The binder covers a patch of β-strands and adjoining loops on a MaoC-like domain-containing protein from the Terrabacteria group, a surface that mixes charged side chains with threonines and a phenylalanine. The binder is a nanobody, and both chains are numbered sequentially. Structures and binding effects alike are model predictions, untested by any assay.

Target: MIRNMNIGDSRSYERTISKADVLAFGTLTKDMNKAHFDEAYTQTTIFKKPIIHGMLLGSLFSKVFGLDYPGEGTIYCSQSLKFLKPAYPDEPLTVKVTVKDIILDKNRVIFTTEIFNKQEELILTGEAMLMPRKES

Starting nanobody: QVQLVESGGALVQPGGSLRLSCAASGFTISDYRTSWYRQAPGKEREWVAAISSGEGITSYEDSVKGRFTISRDDARNTVYLQMNSLKPEDTAVYYCARVDFTKDVAEKYWGQGTQVTVSS

The two are predicted to dock like this:
């Protein structure tokens, strides 16, 4: 509910994406790029190991907004994503959302959306606009 | 007031073991992620290991996996770093940090550090 929210309010959650999760995402989306699956290929790249799909990382915000904060009834309006560093399967990630702006007359909230790796480095940043469920 | 006090640093021979302690006061240690960092002379402070809030999920830098174990004793409000099979390259000042991702930047409160020296 938008009027219970304040600029700067934040939530963070830990998530680990397994190699099986990456395979499921790749199979579902048909994104079987070697960067995500091929050990020999990735050893020749700056990544050195297969990396998690950037869009799979971005999807982690959807569960937070729809189930936790703001919660059920929230409509996901827009999302920007900037990929800063690679992420690897089976390593813990911290998913963080922070209220950046509240547009009360339009029932919109803008969040800063961030993911950090196990070394506490920012690997993904962006903004989301949400339309929380109205009271009454 | 928030305080973290590291202890247990010492001079040890290669192959030896040490247990570092990070005693917290002014807050409940299990409410936050706690990380160990280390800083060798002339180098930047680098992340070593962490234990999550709540459940206590652990993670480690690749070079210390299998040798170092982070743990938390909620009753003593303390986080430990058990260091086994120590090598000269583990020589550093070791710091614990309370990590709070609910702020604008992953906010860290640091202890003063404890010196670990591995040499014959």

The target's strands contribute E14, T94, K96, T98, T112, E114 and F116, and its loops contribute P92, K118, Q119, E120 and L122. Each candidate changes nanobody residues in the current lead, initially the starting design.

## Candidate 1: R33D/F101W/K103Q

In CDR1, R33 forms salt bridges with target E14 and E120. In CDR3, F101 rests against target T94, F116 and E120, and both F101 and K103 make backbone hydrogen bonds to target K96.

Computed binding drops sharply, and no reliable pose emerges. Aspartate probably repels the glutamates that arginine attracts, though the other changes may contribute.

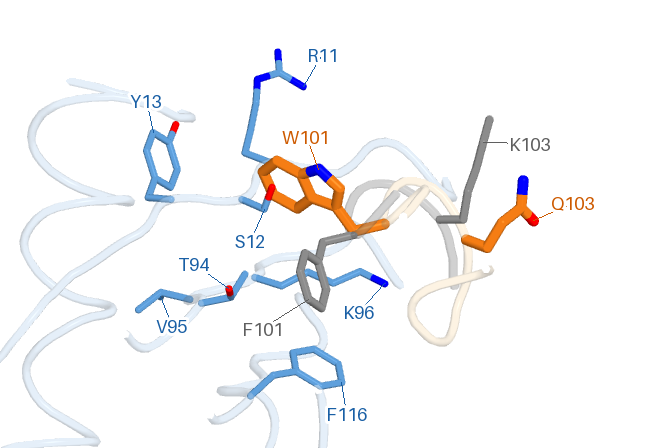
F101W/K103Q overlaid on the current lead's pose near target T94, K96 and F116, with old side chains gray, new ones orange and target residues blue. Only one of the repeated predictions is pictured each time, with dashes for its possible hydrogen bonds; some don't hold up in repeat predictions, and the text doesn't count them.

## Candidate 2: R33H/S35R/F101N

Alongside R33 and F101, this candidate changes S35, a CDR1 residue hydrogen-bonded to target E120.

The calculation strongly disfavors it and cannot place it with confidence. Plausibly, mostly neutral histidine weakens the salt bridges, arginine crowds the serine's space, and asparagine sacrifices aromatic packing.

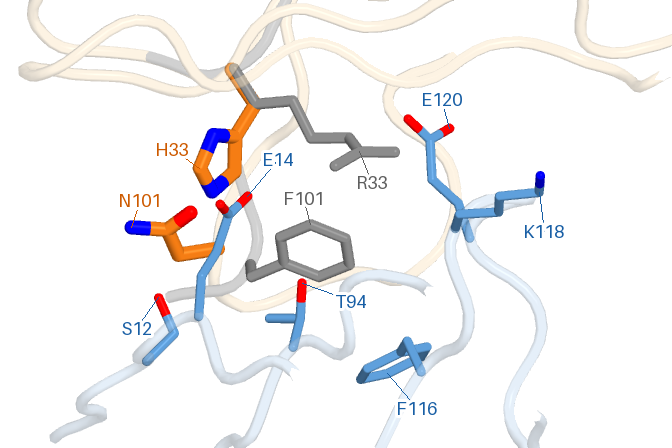
R33H/F101N overlaid on the current lead's pose near target E14, F116 and E120.

## Candidate 3: S52G/S59R/D104Q

In CDR2, S52 grazes target E14 and S59 lies against target P92. D104 in CDR3 lightly touches target K96 and E114.

Computed binding falls steeply, leaving the pose uncertain. Such modest contacts do not readily explain the loss, although arginine may be too bulky beside P92.

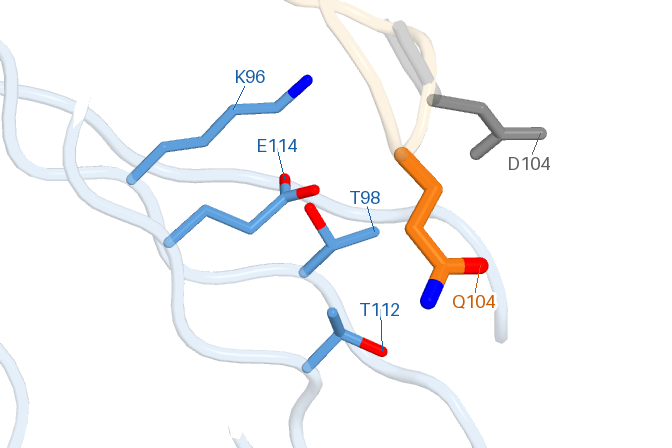
D104Q beside target K96, T98, T112 and E114.

## Candidate 4: S52H/F101P

S52 sits at the edge of target E14, while F101 engages the strands through both ring and backbone.

This pair is heavily disfavored, with no dependable pose. Proline has neither an aromatic ring nor a backbone NH, so it could disrupt both the packing and the hydrogen bond to target K96.

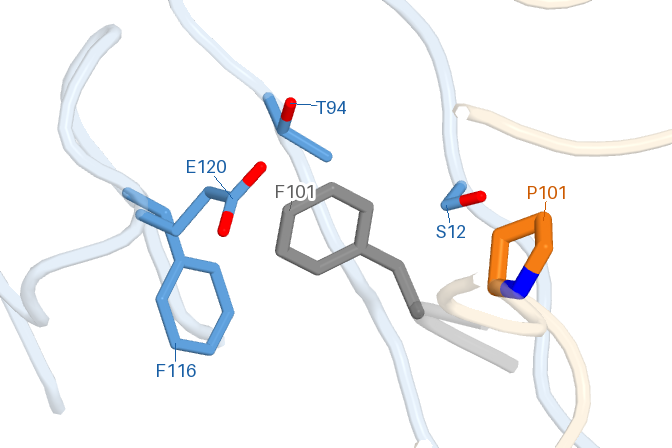
F101P overlaid on the current lead's pose near target T94, F116 and E120.

## Candidate 5: S59Y/K108Y

S59 contacts target P92, and K108 in CDR3 forms a salt bridge with target E120.

Computed binding goes far down, and the new contacts cannot be assigned. Losing the lysine's charge is one likely cost. A large residue at 59, as in candidate 3, may be another.

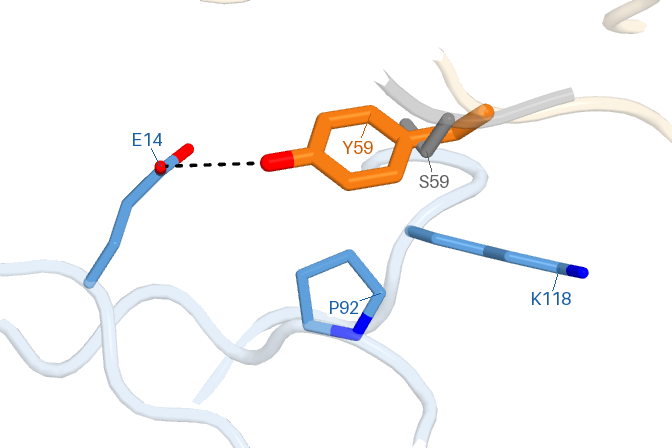
S59Y beside target E14, P92 and K118.

## Candidate 6: R33K/S35A/D104G

R33 bridges target E14 and E120, S35 hydrogen-bonds to E120, and D104 skims target K96 and E114.

Computed binding is essentially unchanged, so the starting design remains the current lead. K33 keeps the E120 salt bridge and a hydrogen bond to the target K118 backbone, but loses E14. A35 only brushes E120, and framework D62 loses its salt bridge to K118. G104 gains a backbone hydrogen bond to E114. Gains may offset losses, or the lost bonds may matter little.

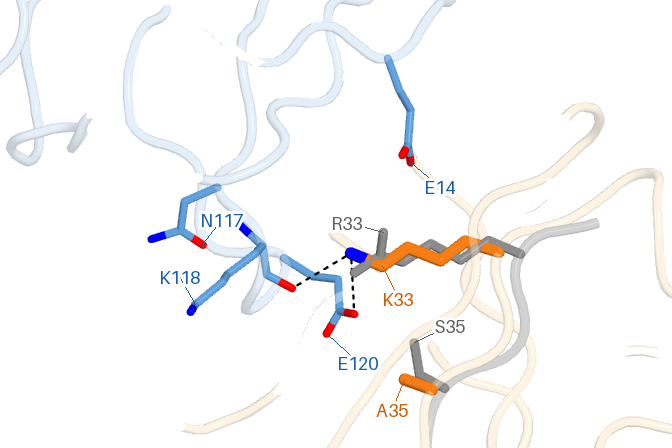
R33K/S35A beside target E14, K118 and E120.

## Candidate 7: T102I/K103P

In CDR3, T102 makes glancing contact with target S10 and K96, and the K103 backbone hydrogen-bonds to K96.

The calculation favors this candidate, which becomes the current lead. I102 lightly touches target E114 and F116, and P103 grazes target T98, T112 and E114. These faint contacts hardly explain the gain. Proline may stiffen the loop in a suitable shape, but its effect cannot be separated from the isoleucine's.

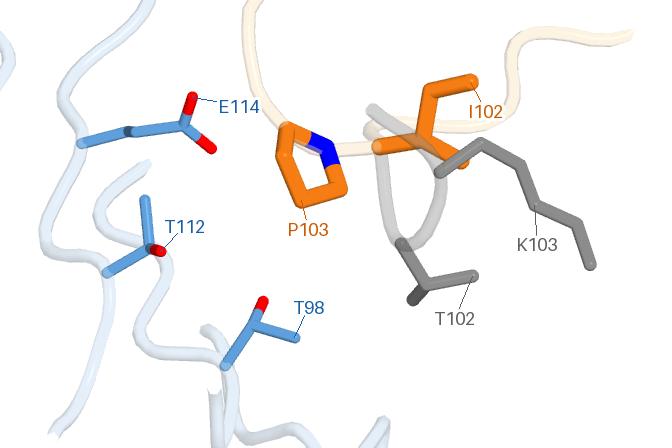
T102I/K103P near target T98, T112 and E114, with the previous binder overlaid on the new pose.

## Candidate 8: S35D/F101V/V105A

S35 hydrogen-bonds to target E120, F101 now lies against target T94, K96, F116 and E120, and V105 in CDR3 just reaches F116.

A large fall in computed binding follows, without a trustworthy pose. Aspartate would bring a negative charge next to E120, and valine probably covers too little of the phenylalanine's footprint.

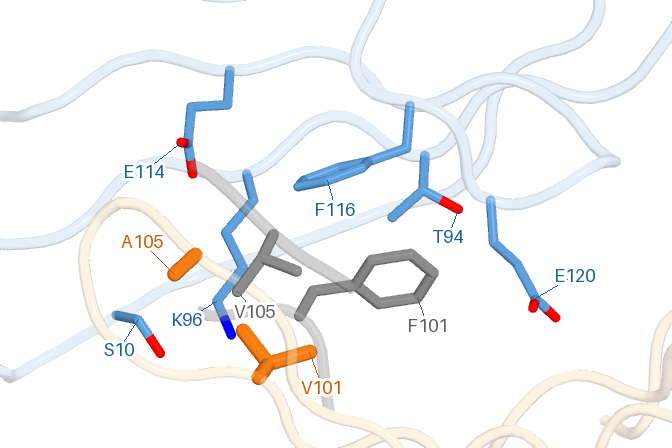
F101V/V105A overlaid on the current lead's pose near target T94, K96 and F116.

## Candidate 9: R33E/F101Y

R33 pairs with target E14 and E120, and the F101 ring sits against target T94 and F116.

The candidate is strongly disfavored, and its placement is unresolved. Charge reversal beside the glutamates is the likelier cause, so this says little about whether tyrosine alone would fit at 101.

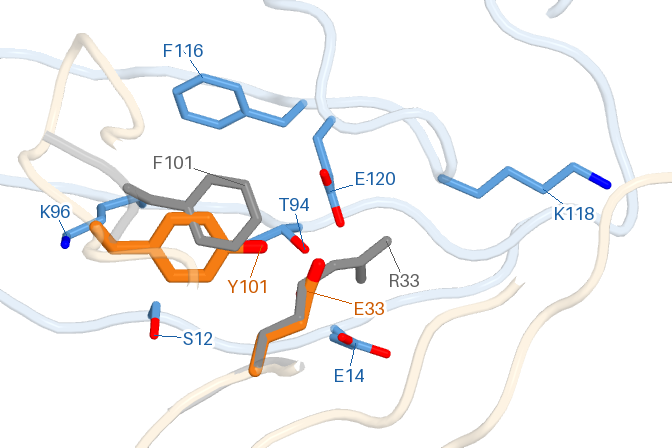
R33E/F101Y overlaid on the current lead's pose near target E14, F116 and E120.

## Candidate 10: S35F/V99G

Both residues meet target E120, S35 through a hydrogen bond and V99 of CDR3 through packing.

Computed binding plunges, and no firm pose is found. Phenylalanine may crowd the glutamate, while glycine would remove packing and loosen the loop.

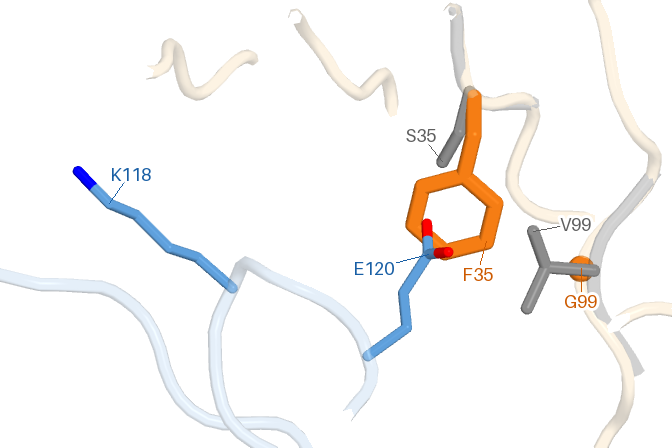
S35F/V99G overlaid on the current lead's pose near target K118 and E120.

## Candidate 11: P103R/D104G

P103 skims target T98, T112 and E114. In the current lead, the D104 backbone hydrogen-bonds to E114, but the two acidic side chains lie close together.

Computed binding goes up, and both changes are carried forward. G104 keeps the hydrogen bond without the like-charge pairing, while R103 only grazes E114. Elsewhere, binder S59 gains packing against target K118, and binder A106 loses it against target F116. Relief of repulsion is a reasonable explanation, though arginine's positive charge may also help.

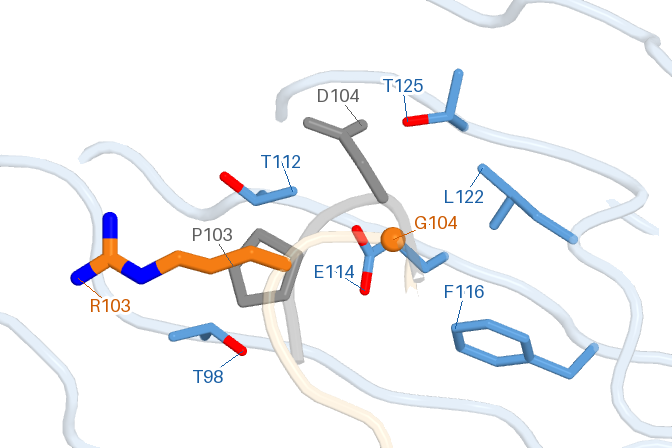
P103R/D104G beside target T98, T112 and E114.

## Candidate 12: T58I/V105I

T58 in CDR2 has no persistent target contact, and V105 brushes target F116.

The calculation is indifferent, and the current lead stays. I58 just reaches target P92, and I105 still only brushes F116, so the larger side chains probably bury little extra surface.

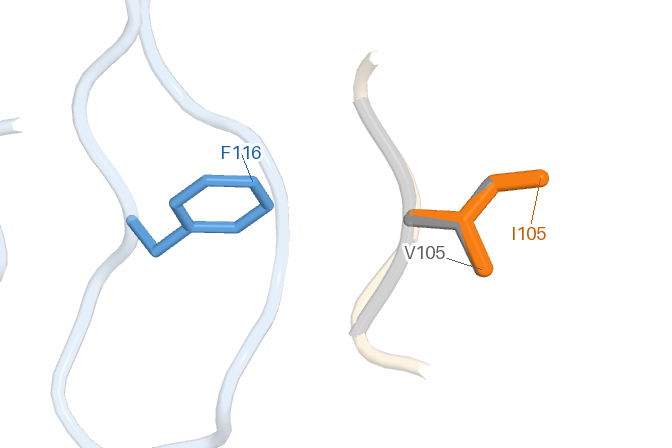
V105I beside target F116.

## Candidate 13: R103P/V105I/E107K

R103 and V105 lightly touch target E114 and F116, respectively. E107, also in CDR3, makes no lasting contact.

This combination is favored and becomes the current lead. P103 settles against target T98, and binder A106 regains its packing with F116. I105 remains marginal, and K107 finds no steady partner. Proline may seat the loop better next to G104, and lysine may suit the acidic surface from a distance, but neither change is tested alone.

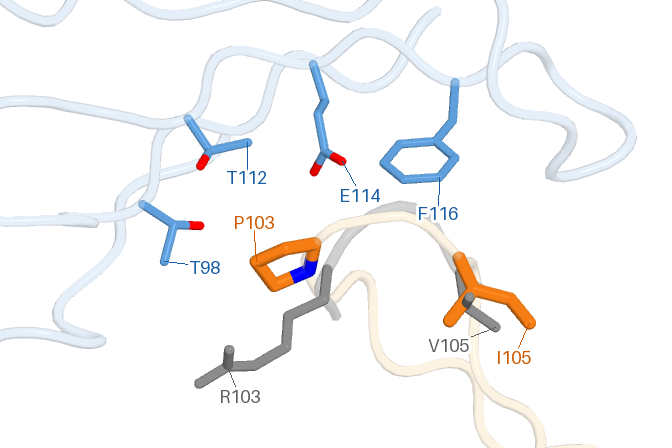
R103P/V105I beside target T98, E114 and F116.

## Candidate 14: V99H/F101L/P103H

These CDR3 residues all provide packing: V99 against target E120, F101 against T94, F116 and E120, and P103 against T98.

The calculation disfavors the changes by a wide margin and yields no convincing pose. Histidines may crowd position 99 and relax the loop at 103, while leucine may be a poor substitute for a flat ring.

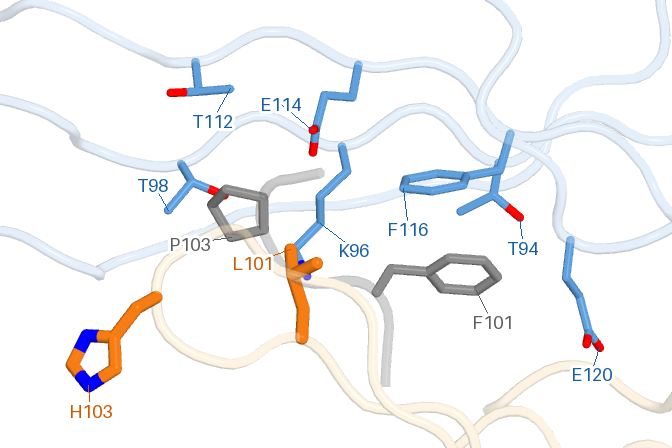
F101L/P103H overlaid on the current lead's pose near target T94, T98 and F116.

## Candidate 15: I102T/I105L/A106S

I102 grazes target E114 and F116, I105 skims F116, and A106 fits against F116 and E120.

Computed binding goes down, so the current lead is kept. T102 and L105 retain the light contacts. S106 still meets E120 and gains a hydrogen bond to its backbone, but loses the F116 packing. Binder S52 also loses packing against target E14. The new bond may not repay the loss of nonpolar surface around F116.

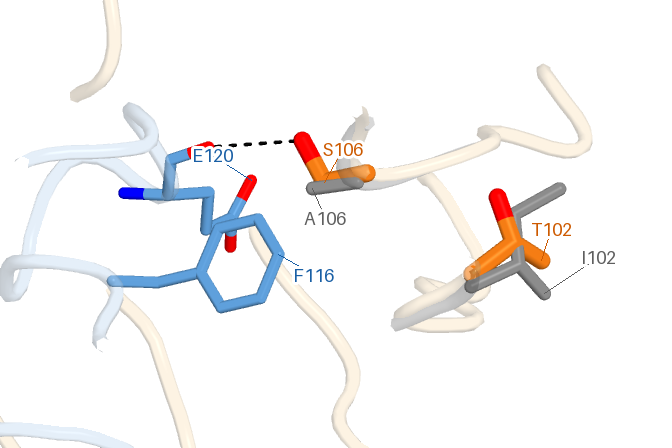
I102T/A106S beside target F116 and E120.

## What the target asks of a binder

Candidate 13 is the best design overall. It carries T102I/K103P/D104G/V105I/E107K, has a confidently modelled interface, and shows far higher computed binding than the start.

Final nanobody: QVQLVESGGALVQPGGSLRLSCAASGFTISDYRTSWYRQAPGKEREWVAAISSGEGITSYEDSVKGRFTISRDDARNTVYLQMNSLKPEDTAVYYCARVDFIPGIAKKYWGQGTQVTVSS

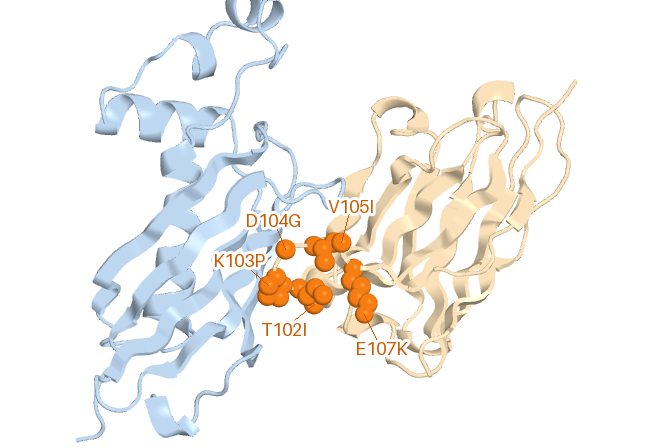
The final complex, with the target pale blue, the binder pale orange and side chains that differ from the start as orange spheres.

The predictions favor a binder that surrounds target E120 with positive charges at 33 and 108, hydrogen bonds from S35 and Y37, and packing from V99. Lysine at 33 and alanine at 35 appear tolerated, at least alongside G104. Framework W47, Y60 and D62 engage the neighboring target K118.

Along the strands, the favored pattern is phenylalanine at 101 against target T94 and F116, proline at 103 against T98, and glycine at 104 with its backbone bonded to E114. Nonpolar side chains at 102, 105 and 106 border target F116.

The predictions argue against acidic residues at 33 or 35, bulky ones at 35 or 59, and replacing V99, F101 or K108. Each warning comes from combined changes, so none establishes the cost of a single substitution.